Target, a Pseudomonas peptidase inhibitor I78 family protein: MTTDILGPIRHLIGNRYVPGVKAYISELTGFTIVTGPDEITTSEVNPKRLKIRCDSTGYISSFHIG

Starting nanobody: QVQLQESGGGLVQAGGSLRLSCAASERIDDDYIVGWFRQGPGKEREFAAAILWFNGFPYYADSVKGRFTISRDNDKNTVYLQMNSLKPDDTAVYYCAAYSIYNIYDVDTEKNYDYWGQGTQVTVSS

A model of the two together, with the target as the first chain:
Amino acid sequence: MTTDILGPIRHLIGNRYVPGVKAYISELTGFTIVTGPDEITTSEVNPKRLKIRCDSTGYISSFHIG
Amino acid sequence: QVQLQESGGGLVQAGGSLRLSCAASERIDDDYIVGWFRQGPGKEREFAAAILWFNGFPYYADSVKGRFTISRDNDKNTVYLQMNSLKPDDTAVYYCAAYSIYNIYDVDTEKNYDYWGQGTQVTVSS
């Protein structure tokens, strides 16, 4: 397995998103700015922000730093 | 632009400890990873540890987990590698390296690193 910044949370992909998961993700990655799929963000890149993305049915599909 | 200088290498007996330092010539931006790679005699250079600058979150190769601790000091623009329980297999030149995370999340991949120090020798005798 490669060591990467998102490795500690990749196991969450495929699980249903609940807002409480943001605190868990913050604990596992050290990011204090974690946004859910329904939160409005600006188009500006923020390297301290971890975005949670979901599919159309509410399941976590990916993560993005930015 | 960023210049990295390692220090703290030397000769140590097995079971001993050593602390490496990596000083940056300029303030390290929040979006940087600073890592340590090592190259033992006759071996390819391999990942040892890395730290995400803004939050101090560490990453380790399995071979050093529990024995090595990476940390940083914002005021001194310096990353530290505390190496405990050293073994002869830890003998290597240790290189400090850095890159900006801009969509590059694999911290253990040598080719992702843009800036490299000159290396410092660590020799662990039995």

The site combines the target's N-terminal loop (Thr2 to Leu6), a helix end and the loop after it (Leu28 to Phe31), another loop carrying Pro47 and Lys48, and a strand around Ile65. Numbering is sequential along each chain, with no antibody scheme. Nothing here is measured: structures and binding effects are all computational predictions. Each mutant is built on the baseline, the best design so far, and its mutations carry forward only if it becomes the new baseline.

Start with N55H+F57N+I101M. In CDR2, Asn55 hydrogen-bonds to the backbone of target Thr29 and Gly30, and Phe57 lies over target Leu28 to Gly30. In CDR3, Ile101 touches target Ile5 and Ile65. The predicted outcome is a less stable complex. No reliable pose emerges, though giving up an amide and an aromatic ring on the same patch could be costly.

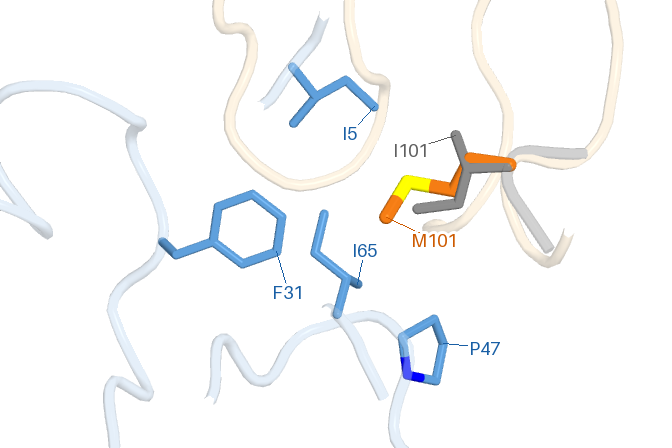
I101M laid onto the baseline pose near target Ile5, Phe31, Pro47 and Ile65, with the old side chain gray, the new one orange and target residues blue. Throughout, dashed lines are the polar contacts of just the one model drawn; the discussion ignores those that don't recur across predictions.

F57L+I101L+D106H changes the same two hydrophobic residues, plus Asp106, which sits near the like-charged target Asp4. When this is modeled, the complex is destabilized. Its placement is uncertain, but any relief of charge repulsion apparently fails to offset the other changes.

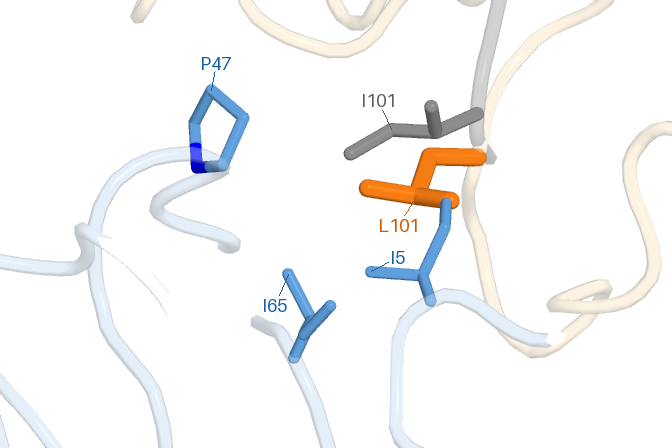
I101L with target Ile5, Pro47 and Ile65.

N55L+I101V+D108E alters Asn55 and Ile101 again, along with Asp108, which touches target Thr2 and hydrogen-bonds to the backbone of target Thr3. The prediction flags an affinity loss. There is no dependable structure to inspect, although leucine cannot make Asn55's side-chain hydrogen bonds.

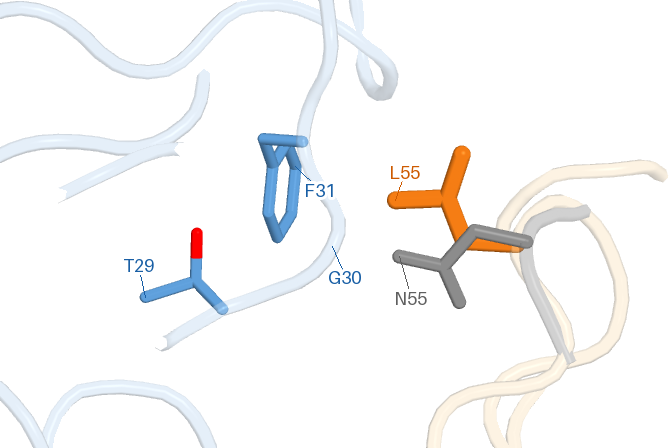
N55L laid onto the baseline pose near target Thr29, Gly30 and Phe31.

Y59M+Y105L replaces two tyrosines. Tyr59 rests against target Thr3 and Ile5. Tyr105 pairs backbones with target Ile5, touches Leu6 and hydrogen-bonds to the backbone of Ile65. The target is expected to find this a looser partner. The binding mode is unresolved, so neither ring's contribution can be separated.

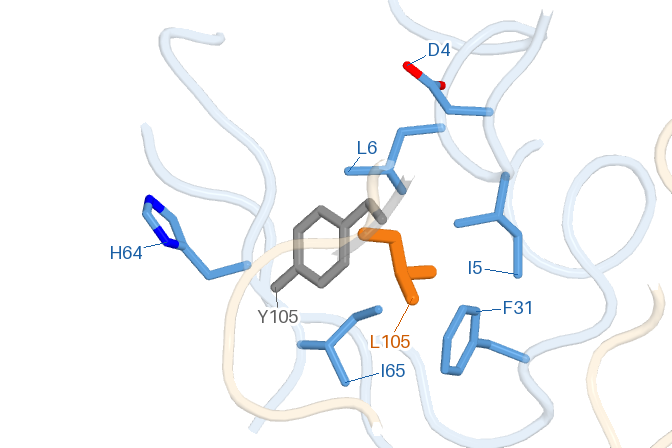
Y105L with target Asp4, Ile5, Leu6, His64 and Ile65.

I33V+D106S trims Ile33, a CDR1 contact for target Ile5, and removes the charge beside target Asp4. As a result, predicted affinity roughly holds, and the baseline stays. Val33 only grazes target Ile5, Ser106 brushes target Thr2 to Asp4, and Tyr105 gains a hydrogen bond to target His64. Less repulsion and poorer packing may be cancelling out.

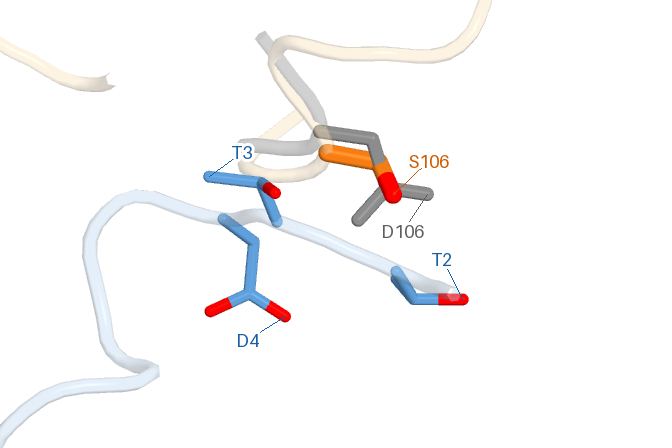
D106S with target Thr2, Thr3 and Asp4.

F54Y+F57I+I101L involves Phe54, which leans on target Phe31 and Lys48, as well as Phe57 over target Gly30 and Ile101 against target Ile5. The computed outcome is a destabilized complex, with no trustworthy pose. Losing the flat ring at 57 is one possible cause.

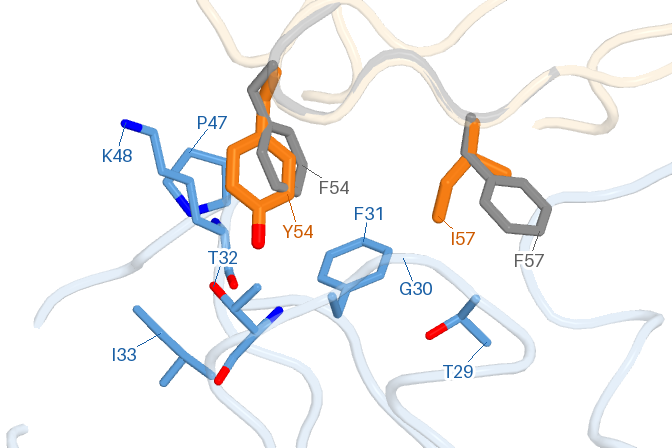
F54Y and F57I laid onto the baseline pose near target Thr29, Gly30, Phe31, Pro47 and Lys48.

D30E+Y105F+D108Y lengthens Asp30, the salt-bridge partner of target Lys48, removes the Tyr105 hydroxyl near target Ile65, and replaces Asp108 beside target Thr3. In the model, the complex is less stable. The docking is too uncertain to explain why.

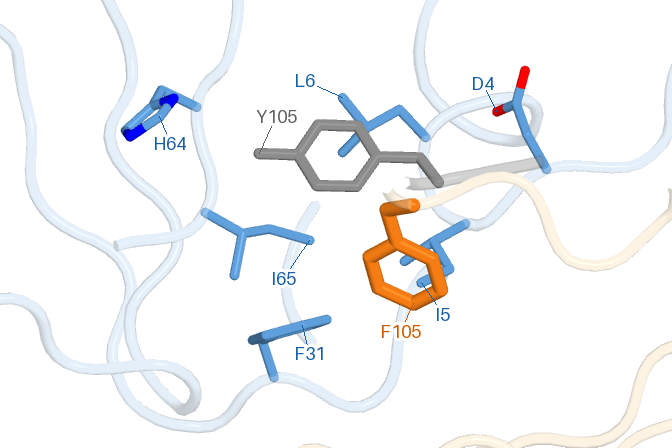
Y105F laid onto the baseline pose near target Ile5, Leu6, His64 and Ile65.

F57W+D108S enlarges the ring over target Leu28 to Gly30 and shortens the residue against target Thr2 and Thr3. The prediction flags an affinity gain, making this the new baseline. Trp57 covers the same stretch, and Ser108 hydrogen-bonds to target Thr3. Asn55 loses its bond to target Thr29, Tyr59 leaves target Thr3, and the Tyr105 ring no longer rests on target Ile5. Glycine leaves backbone exposed, which may suit a broad indole, while serine removes a negative charge from the vicinity of target Asp4. Either could be responsible.

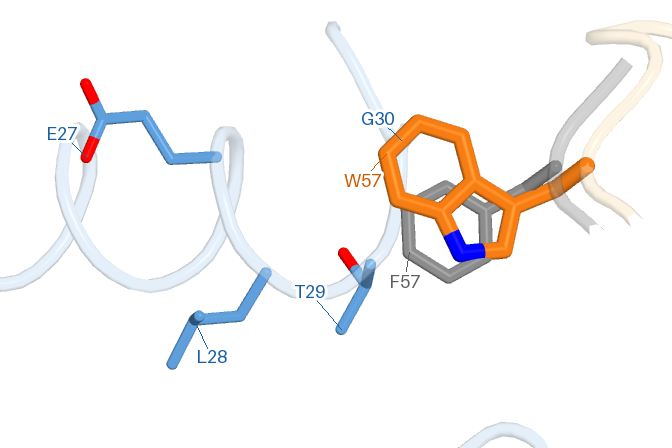
F57W with target Glu27, Leu28, Thr29 and Gly30.

D30E+I101V+Y105F makes conservative changes to the salt bridge with target Lys48 and to both CDR3 residues touching target Ile65. The target is predicted to find this a looser partner. Glu30 keeps the salt bridge, but Val101 reaches only target Ile65, losing Ile5. Phe105 keeps the backbone pairing and touches target Ile5, Leu6 and Ile65, while Tyr102 picks up target Val45. The Tyr105 hydrogen bond to target Ile65 is gone with no polar replacement, which may outweigh the new packing.

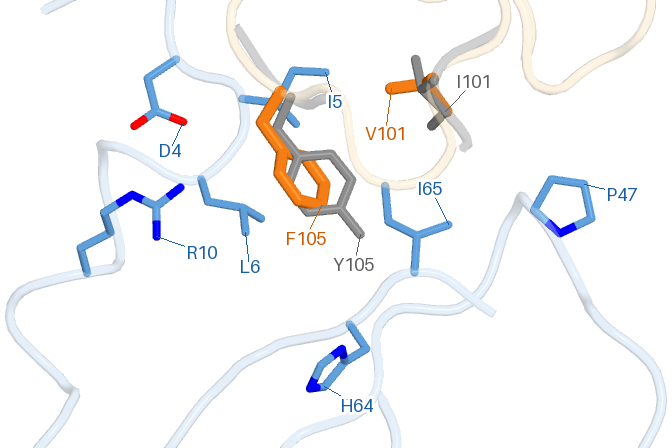
Y105F and I101V with target Ile5, Leu6, Pro47, His64 and Ile65.

N103D+Y105M+V107K changes Asn103, which just brushes target His64, Tyr105 beside target Leu6, and Val107, which pairs backbones with target Thr3 and nestles against Ile5. Predicted affinity drops sharply as a result, and no convincing pose remains. A long, charged lysine is plausibly a poor fit for valine's hydrophobic spot.

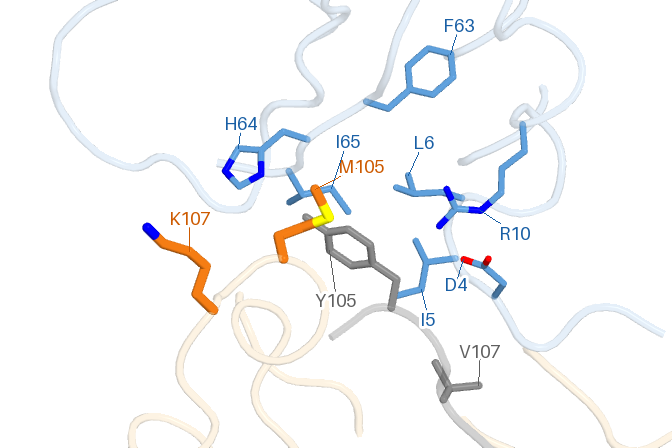
Y105M and V107K laid onto the baseline pose near target Asp4, Ile5, Leu6 and Ile65.

W57L+N103I removes the indole over target Leu28 to Gly30 and the amide near target His64. The predicted outcome is a weaker complex of uncertain geometry. This fits a preference for an aromatic at 57, though Ile103 could also contribute.

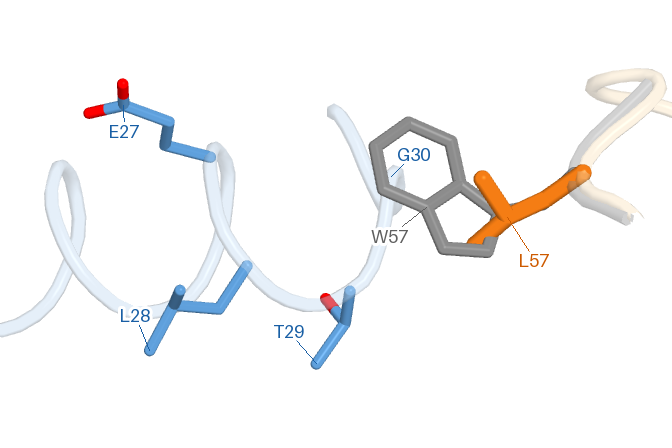
W57L with target Glu27, Leu28, Thr29 and Gly30.

Y105F+V107I edits both residues that pair backbones with the target's N-terminal loop, at Ile5 and Thr3. When modeled, the complex is strongly destabilized and cannot be placed reliably. Phe105 still docked in an earlier mutant, so crowding at 107 is a suspect, but the accompanying mutations differ.

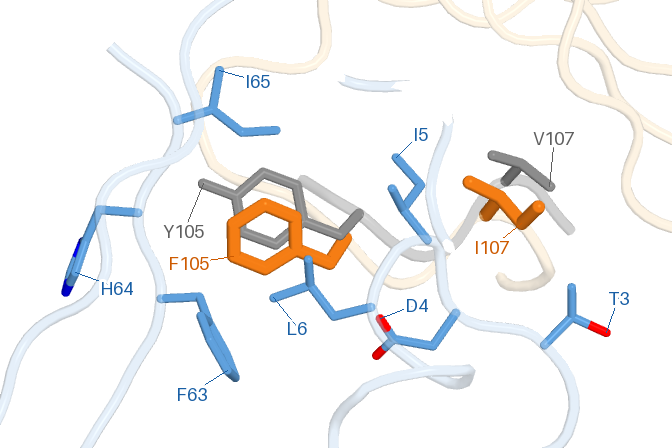
Y105F and V107I with target Thr3, Asp4, Ile5, Leu6 and Ile65.

Y59L+I101P+S108K swaps two contacts for target Ile5, along with the serine bonded to target Thr3. The prediction flags a large affinity loss. With no credible pose, I can only suggest that proline distorts CDR3 or that lysine is too long here.

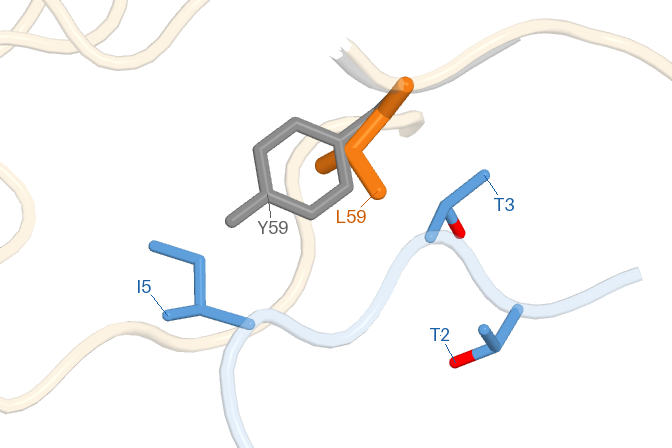
Y59L laid onto the baseline pose near target Thr2, Thr3 and Ile5.

D31G+Y105T+D106N changes Asp31, which touches target Pro47, Tyr105 against target Leu6 and Ile65, and Asp106, now only skimming target Thr3 and Asp4. The target is expected to find this a tighter partner, and it becomes the baseline. Gly31 has little contact with target Pro47. Thr105 keeps the backbone pairing and the contact with target Leu6, and adds hydrogen bonds to target Asp4 and Arg10. Asn106 hydrogen-bonds to target Thr3. Meanwhile, Asn103 settles against target His64 and Ile65 and bonds to the Ile65 backbone, as Tyr105 used to. The likely story is that threonine finds new polar partners while making room for Asn103, although removing two acids may help too.

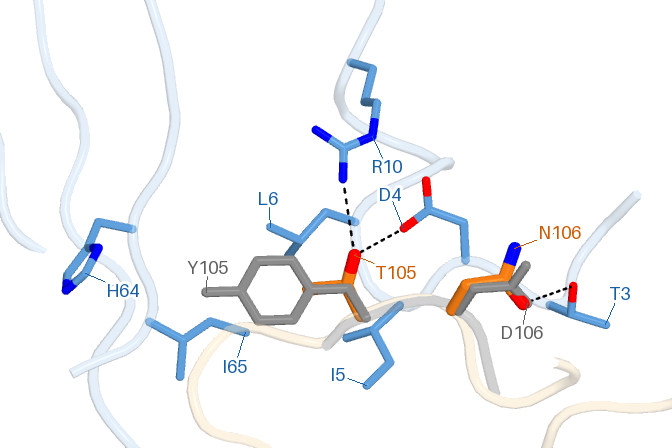
Y105T and D106N with target Thr3, Asp4, Ile5, Leu6, Arg10, His64 and Ile65.

I101V+Y102G+T109D shortens Ile101, between target Ile5 and Ile65, and changes Tyr102 and Thr109, neither of which touches the target consistently. As a result, predicted affinity increases, giving a new baseline. Val101 keeps target Ile5, Gly102 grazes target Ile65, Asp109 has no lasting contact, and Thr105 now rests on target Ile5 too. These contacts do not really explain the gain. Val101 also appeared in mutants that fared worse, so context seems to matter, perhaps through glycine letting CDR3 relax.

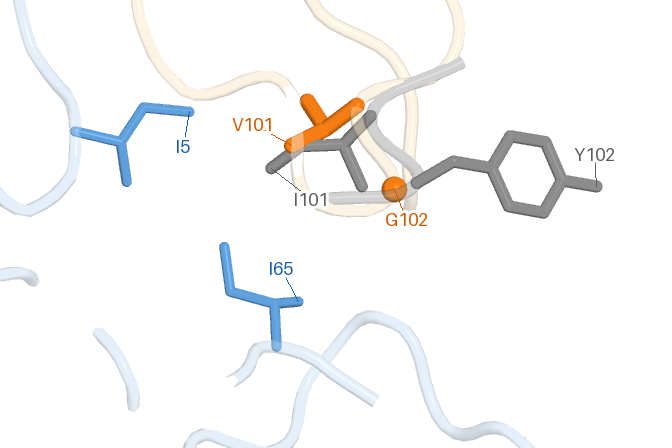
I101V and Y102G with target Ile5 and Ile65.

F54Q+T105H replaces the ring against target Phe31 and Lys48, and the threonine bonded to target Asp4 and Arg10. The computed outcome is a much less stable complex with no clear binding mode. Glutamine gives up aromatic packing, and histidine probably cannot reproduce threonine's short-range hydrogen bonds.

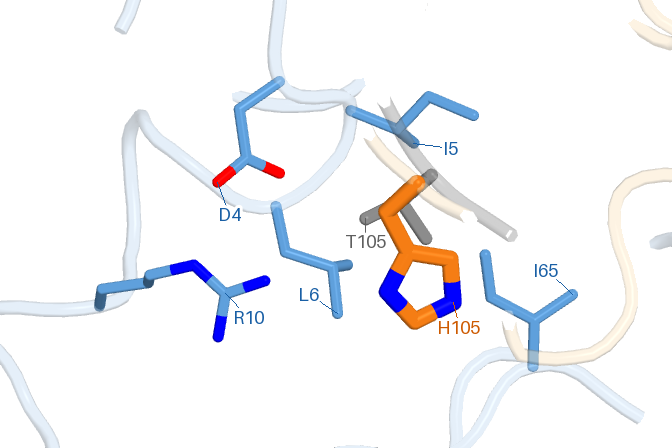
T105H with target Asp4, Ile5, Leu6, Arg10 and Ile65.

D30Q+Y59N+N106R affects the salt bridge to target Lys48, the ring on target Ile5, and Asn106, by now only loosely touching target Thr3 and Asp4. When modeled, the complex is heavily destabilized and its pose is unreliable. Whatever arginine might gain near target Asp4 apparently cannot repay the lost charge pair and ring.

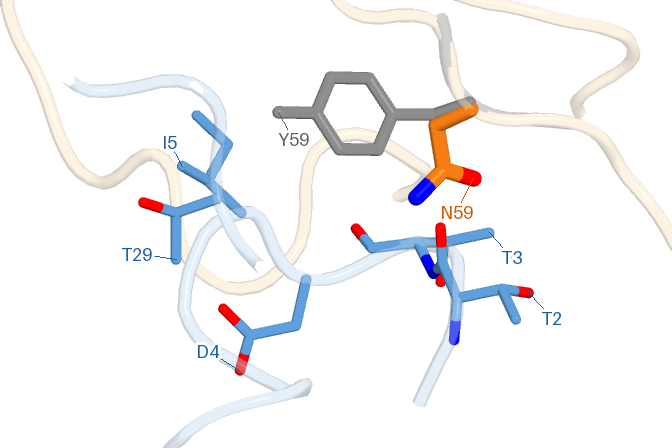
Y59N laid onto the baseline pose near target Thr3, Asp4, Ile5 and Thr29.

Y59F+N106Y+S108L alters Tyr59 on target Ile5, Asn106 near target Asp4, and Ser108, bonded to target Thr3. The prediction flags a large affinity loss, with no settled pose. The target's polar Thr2 to Asp4 stretch may not accommodate the added bulk, and leucine cannot make serine's side-chain hydrogen bond.

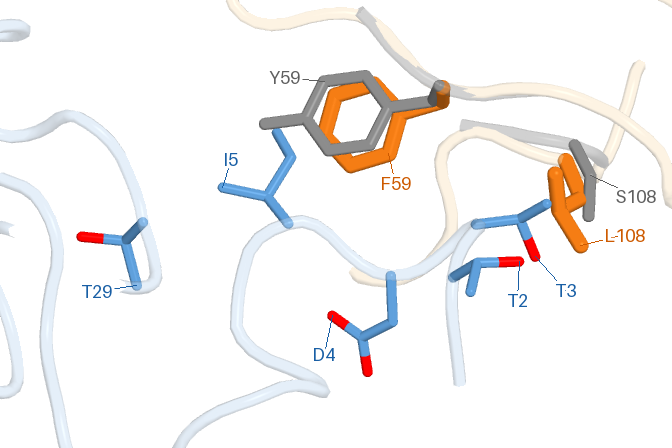
Y59F and S108L laid onto the baseline pose near target Thr2, Thr3, Asp4 and Ile5.

The best design overall is therefore the start plus D31G+F57W+I101V+Y102G+Y105T+D106N+D108S+T109D. It is predicted to bind far better than the start, with moderate confidence in the interface.

Final sequence: QVQLQESGGGLVQAGGSLRLSCAASERIDDGYIVGWFRQGPGKEREFAAAILWFNGWPYYADSVKGRFTISRDNDKNTVYLQMNSLKPDDTAVYYCAAYSVGNITNVSDEKNYDYWGQGTQVTVSS

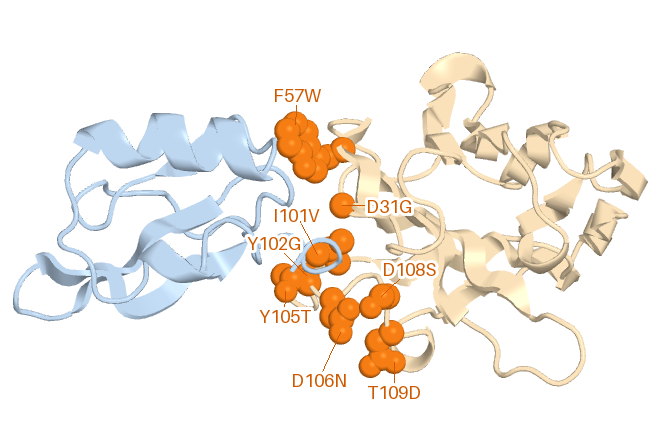
The whole final complex, with the target pale blue, the binder pale orange and side chains that differ from the start as orange spheres.

So what does this target want? The predictions favor a CDR3 that runs along its N-terminal loop, with binder positions 105 and 107 pairing backbones with target Ile5 and Thr3. Target Ile5 is the hydrophobic center, surrounded by binder Ile33, Tyr59, Val101, Thr105 and Val107, while framework Phe47 meets target Thr3. Around that center, small, neutral, polar side chains do well: Thr105 for target Asp4 and Arg10, Ser108 for target Thr3, and Asn103 for target His64 and Ile65.

On the other side, the models favor tryptophan at 57 over target Thr29 and Gly30, Asn55 bonding to the Gly30 backbone, hydrophobic Leu52 and Phe54 against target Phe31, and an acid at 30 for target Lys48.

They disfavor non-aromatic residues at 54 and 57, replacing Tyr59, enlarging Val107, and bulky side chains at 106 or 108. Every mutant combines mutations, so these are trends rather than isolated effects.